# Side-chain substitutions in a minibinder against an invasion associated locus B family protein

A lone phenylalanine is the only aromatic residue in the binding site of this invasion associated locus B family protein from Rhodobacterales. It lies on strands rich in small and aliphatic side chains, bordered by acidic loops.

Target sequence: MTRFSRHLLHTVLALALCGGVAPQAIAQDTETFGAWTKICSGEGEAQTCLISQVLQDTDGNNVAEVSIADVIDGGDTVGAISIATPLDTLLLPGVRFKVDEFDENRLPFNFCQPGGCVVQIGLTQDNIDAFEGATAAAVTIVPIAAPDAEVALTLSFDGFTAAFASLQPE

Starting 72-residue minibinder: QDNLYPFYPDDPEEFLRMFEEFKKRAKTEEDRKFLEEMMEEFKENEKEGGNPRLFFRIMFFFMVFLIKSLRR

None of these binders has been made or assayed, and all structures and outcomes are computed. Each round makes two substitutions in the reference, the best binder so far.

(1) Glu41 to Gln in helix 2 is paired with Arg71 to Pro in helix 3. Glu41 has no steady target contact, and Arg71 grazes target Ile72, Asp73 and Gly74. The pair is predicted to weaken binding greatly. No reliable pose emerges, possibly because proline disturbs the end of the helix.

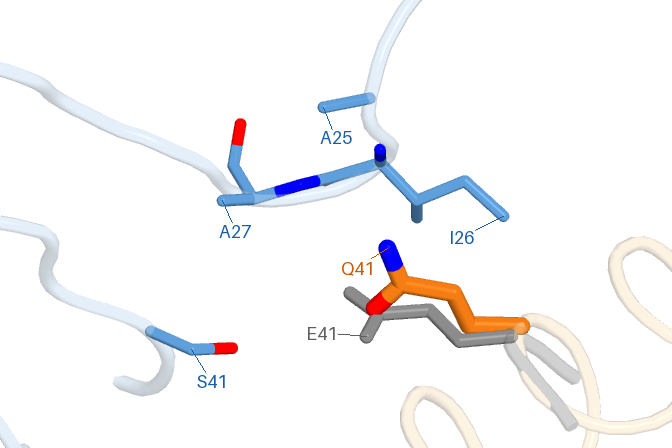
Glu41 to Gln, overlaid on the reference pose near target Ala27 and Ser41, with the old side chain gray, the new one orange and target residues blue. In every panel, a dashed line is a polar contact in that particular model; a bond that most other predictions lack is treated as absent in the text.

(2) Phe55 to Met and Ile67 to Leu alter helix 3 residues that rest on target Gln113 and Val71, respectively. Both together are predicted to be tolerated, and the reference stands. Leu67 keeps its contact, Met55 has no steady partner, and a shifted pose trades binder Arg53's salt bridge with target Glu65 for a hydrogen bond to the target Asn62 backbone. The Phe55 ring appears dispensable.

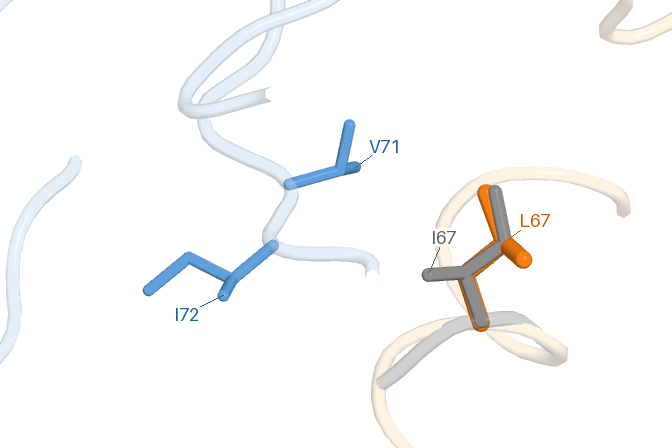
Ile67 to Leu beside target Val71 and Ile72.

(3) Pro6 to Ala changes a loop residue without steady contact, while Phe56 to Tyr changes a helix 3 ring lying against target Ala84, Gln113, Gly115, Gly116 and Val118. The variant is less likely to bind, by the model. Tyr56 hydrogen-bonds to the target Gly116 backbone but leaves Gln113, and the pose shifts, again breaking binder Arg53's salt bridge. The hydroxyl may fit this largely nonpolar patch poorly.

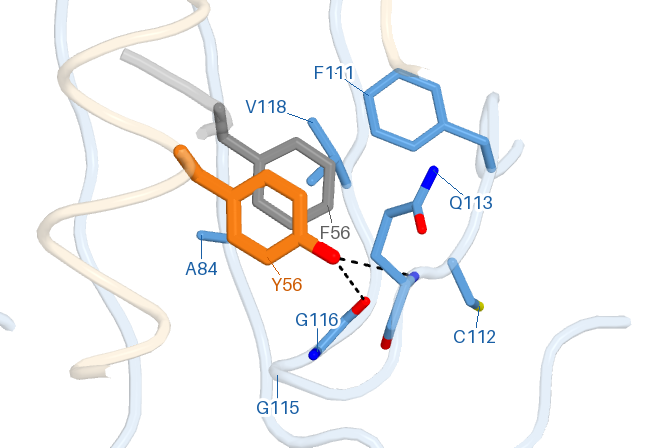
Phe56 to Tyr among target Ala84, Gln113, Gly116 and Val118.

(4) Gln1 to Tyr accompanies Phe60 to His. Gln1 has no steady partner, whereas Phe60 in helix 3 sits against target Leu50, Ser67, Ile68, Ala69, Ala80, Ile81 and Ser82. The substitutions are predicted to be severely damaging. The binder cannot be placed with confidence, plausibly because a smaller, polar ring is costly to bury there.

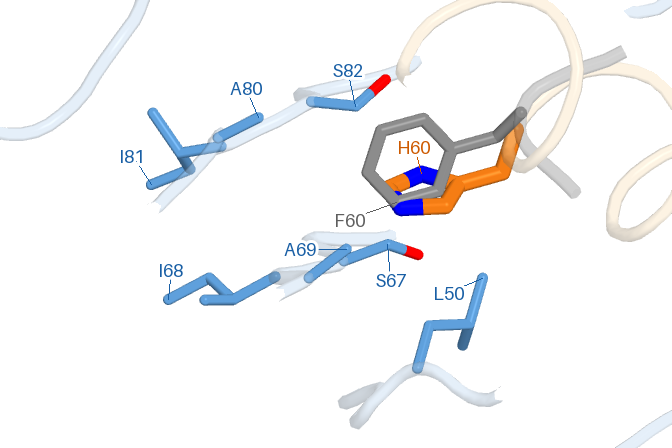
Phe60 to His among target Leu50, Ala69, Ala80 and Ser82.

(5) Arg53 to Ile replaces the helix 3 salt-bridge partner of target Glu65, and Phe60 to Tyr extends the ring lying on target Leu50 and Ala69. This is predicted to impair binding sharply. The pose is uncertain; the hydroxyl may lack room, though the two effects cannot be separated.

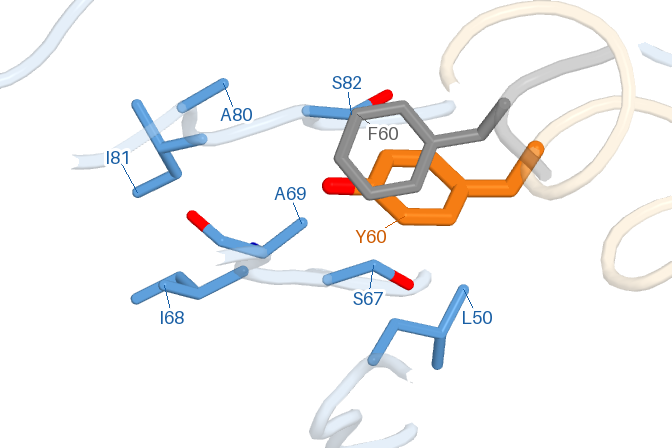
Phe60 to Tyr with target Leu50, Ser67, Ala69 and Ser82.

(6) Glu30 to Asp comes with Arg53 to Phe. Glu30 in helix 2 touches target Gly44 and hydrogen-bonds to the Glu45 backbone, while Arg53 pairs with target Glu65. The combination is predicted to strengthen binding and becomes the reference. In a shifted pose, Phe53 lies across target Val63, Ala64, Glu65 and Ala84, and Asp30 approaches the like-charged target Glu43. The broader nonpolar contact probably outweighs the lost salt bridge.

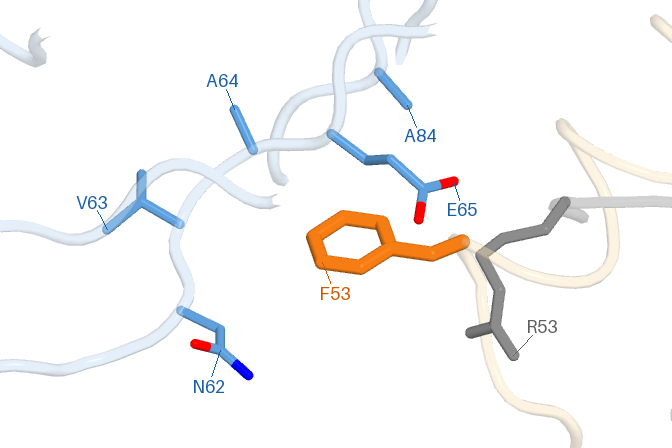
Arg53 to Phe near target Val63, Ala64, Glu65 and Ala84.

(7) Glu37 to Leu in helix 2 joins Phe56 to Leu. Glu37 hydrogen-bonds to the target Gly42 backbone, and Phe56 now touches target Ala84, Phe111, Gln113, Gly116, Cys117 and Val118. The variant is about as likely to bind, by the model, and is not kept. Leu56 covers much of the same patch, suggesting that aromaticity is unnecessary there, while Leu37 only brushes target Ser41 and Gly42.

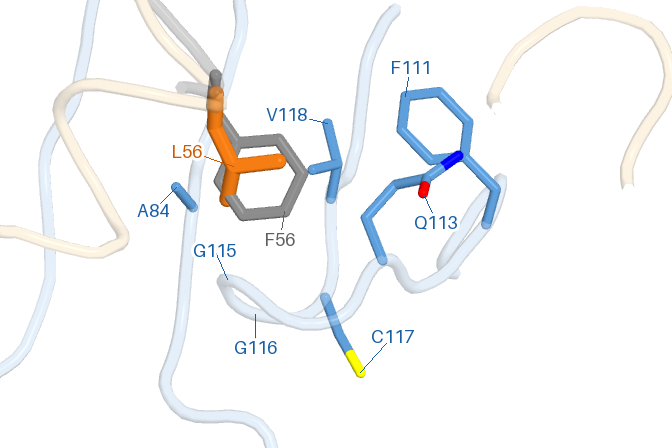
Phe56 to Leu with target Ala84, Phe111, Gln113 and Val118.

(8) Asp30 to Lys reverses the charge beside target Glu43, and Ile67 to Leu reshapes the side chain on target Val71. Together they are predicted to diminish binding. Leu67 holds its contact, but Lys30 merely skims target Glu43, Gly44 and Ala46, forming no salt bridge. Since Leu67 appears harmless in round 2, lysine is the likelier cause, despite its complementary charge.

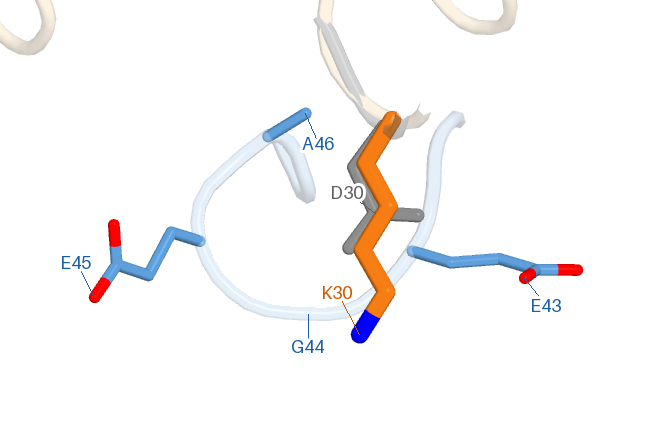
Asp30 to Lys beside the target loop from Glu43 to Ala46.

(9) Glu13 to Gln affects a helix 1 residue without steady contact, and Phe53 to Ala removes the ring from target Val63, Ala64, Glu65 and Ala84. The pair is predicted to weaken binding. Ala53 scarcely reaches target Glu65, and the pose moves. Lost packing is the probable cost, which a new salt bridge from binder Lys33 to target Glu43 does not repay.

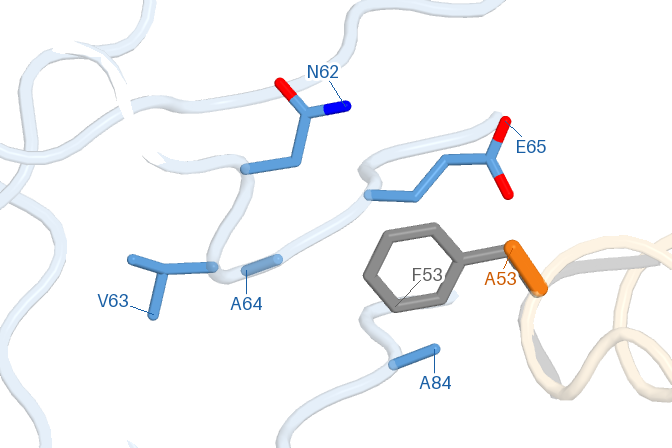
Phe53 to Ala near target Val63, Ala64, Glu65 and Ala84.

(10) Glu48 to Lys, at a helix 2 position lacking a steady partner, is combined with Ile67 to Phe, at the contact with target Val71. The substitutions are predicted to be advantageous, and both carry forward. Phe67 touches target Asp73 as well as Val71, while Lys48 remains unengaged. The ring's reach may help, as may added positive charge near an acidic target.

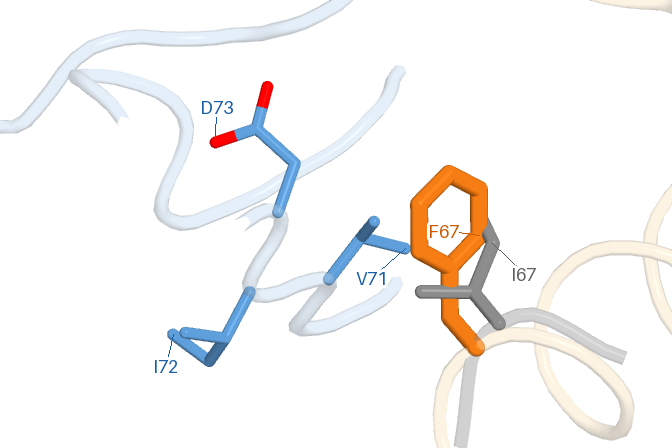
Ile67 to Phe alongside target Val71, Ile72 and Asp73.

(11) Lys33 to Arg in helix 2 and Arg57 to Tyr in helix 3 replace the salt-bridge partners of target Glu43 and Glu65, respectively. By the model, this design is far less likely to bind. It has no dependable pose. Arg33 retains its charge, so losing the charge at position 57 is the more plausible cause.

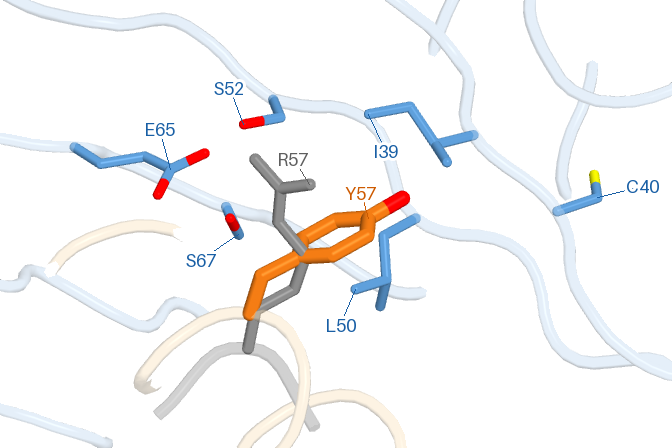
Arg57 to Tyr near target Ile39, Leu50 and Glu65.

(12) Asp10 to Lys changes a loop residue with no steady contact, and Phe61 to Ala truncates a helix 3 ring touching target Ile39, Thr48, Cys49 and Leu50. The pair is predicted to improve binding and enters the reference. Ala61 retains only target Leu50, and Lys10 grazes target Gln113. Binder Asn51, Phe53 and Phe56 gain contacts with target Glu65, Pro86 and Gly115, respectively, while some others lapse. Less bulk may let the helix settle, although the charge reversal could also contribute.

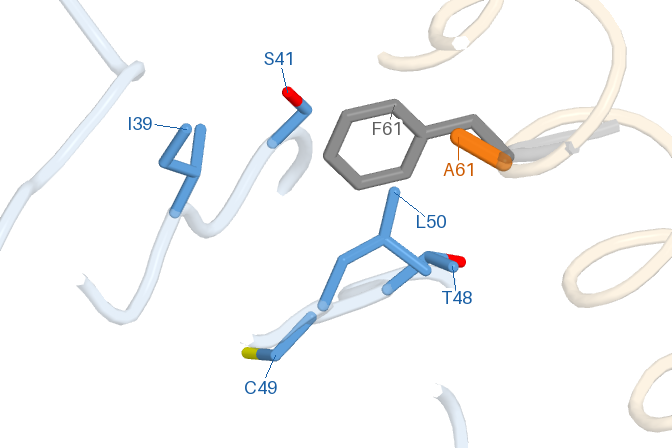
Phe61 to Ala with target Ile39, Thr48, Cys49 and Leu50.

(13) Asp30 to Glu accompanies Arg71 to Lys. Asp30 lies near target Glu43, while Arg71 touches target Asp73 and hydrogen-bonds to the Ile72 backbone. The changes are predicted to be tolerated, leaving the reference in place. Glu30 recovers its original contacts, and Lys71 keeps the hydrogen bond, so these conservative exchanges seem roughly equivalent.

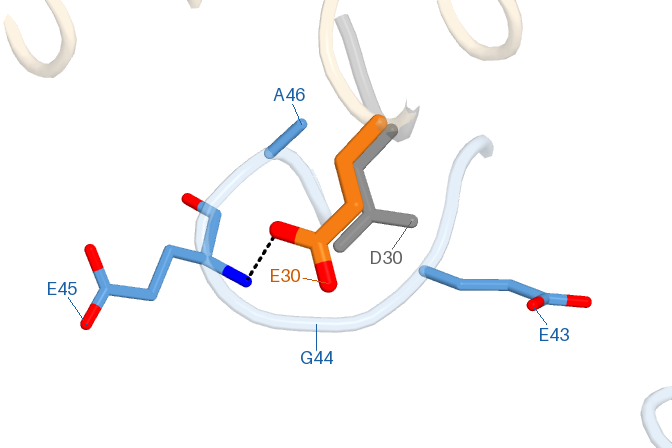
Asp30 to Glu beside target Glu43, Gly44 and Glu45.

(14) Phe53 to Gln and Phe60 to Tyr add polarity at two nonpolar positions. Phe53 covers target Val63 through Glu65 and Ala84 through Pro86, and Phe60 occupies the patch around target Ala69. This variant is predicted to diminish binding drastically. No credible pose results, as in round 5, which casts suspicion on the shared Tyr60, although losing Phe53 probably adds to the cost.

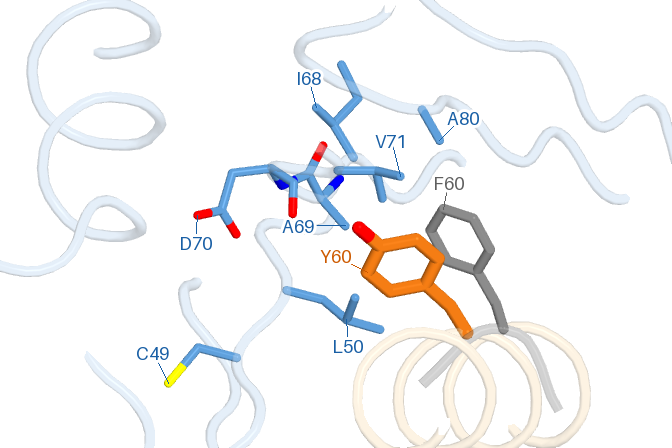
Phe60 to Tyr, overlaid on the reference pose near target Leu50, Ala69 and Ala80.

(15) Glu37 to Phe and, at the binder's C terminus, Arg72 to Ile replace residues that hydrogen-bond to the target backbone at Gly42 and Glu45, respectively. The result is predicted to be highly damaging. The binder's placement is unresolved. Leu37 appears tolerated in round 7, so the ring's bulk or the loss of Arg72 is a likelier cause than the missing Glu37 bond.

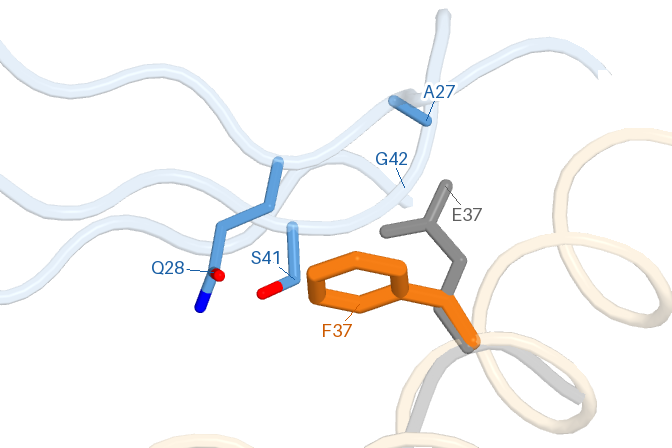
Glu37 to Phe, overlaid on the reference pose near target Gln28, Ser41 and Gly42.

(16) Tyr5 to Glu is paired with Lys68 to Arg. Tyr5, in a loop, rests on target Phe111 and hydrogen-bonds to target Gln120, while Lys68 in helix 3 forms a salt bridge with target Asp70. The pair is predicted to impair binding. Glu5 has no steady contact, and Arg68 exchanges the salt bridge for a hydrogen bond to the target Asp70 backbone. Either loss could be responsible.

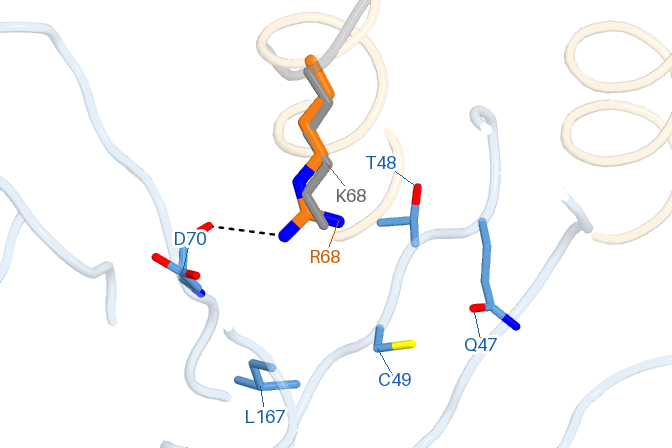
Lys68 to Arg near target Gln47, Thr48 and Asp70.

The best design is the reference from round 12, which is far more likely to bind than the start, by the model. It carries Asp10 to Lys, Glu30 to Asp, Glu48 to Lys, Arg53 to Phe, Phe61 to Ala and Ile67 to Phe.

Final sequence: QDNLYPFYPKDPEEFLRMFEEFKKRAKTEDDRKFLEEMMEEFKENEKKGGNPFLFFRIMFAFMVFLFKSLRR

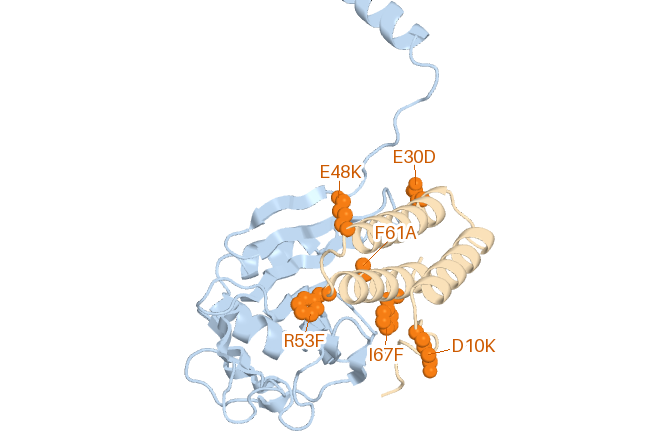
The final complex, with the target pale blue, the binder pale orange and side chains that differ from the start as orange spheres.

Because substitutions come in pairs, preferences at single positions remain inferences. The predictions favor a nonpolar face on binder helix 3: Phe60 on the patch around target Ala69, Phe53 across target Val63 and Ala84, and Phe or Leu at position 56 near target Val118. They also favor designs with a small residue at binder position 61 and Phe at 67.

Around this core, the favored binder keeps Tyr5 on target Phe111, an acidic residue at position 30 and Arg72 against target Glu45. Its Lys33, Arg57 and Lys68 pair with target Glu43, Glu65 and Asp70, respectively. The predictions disfavor designs with polar rings at binder positions 56, 57 or 60, alanine at 53, lysine at 30, proline at 71, or hydrophobic replacements at 37 and 72 together.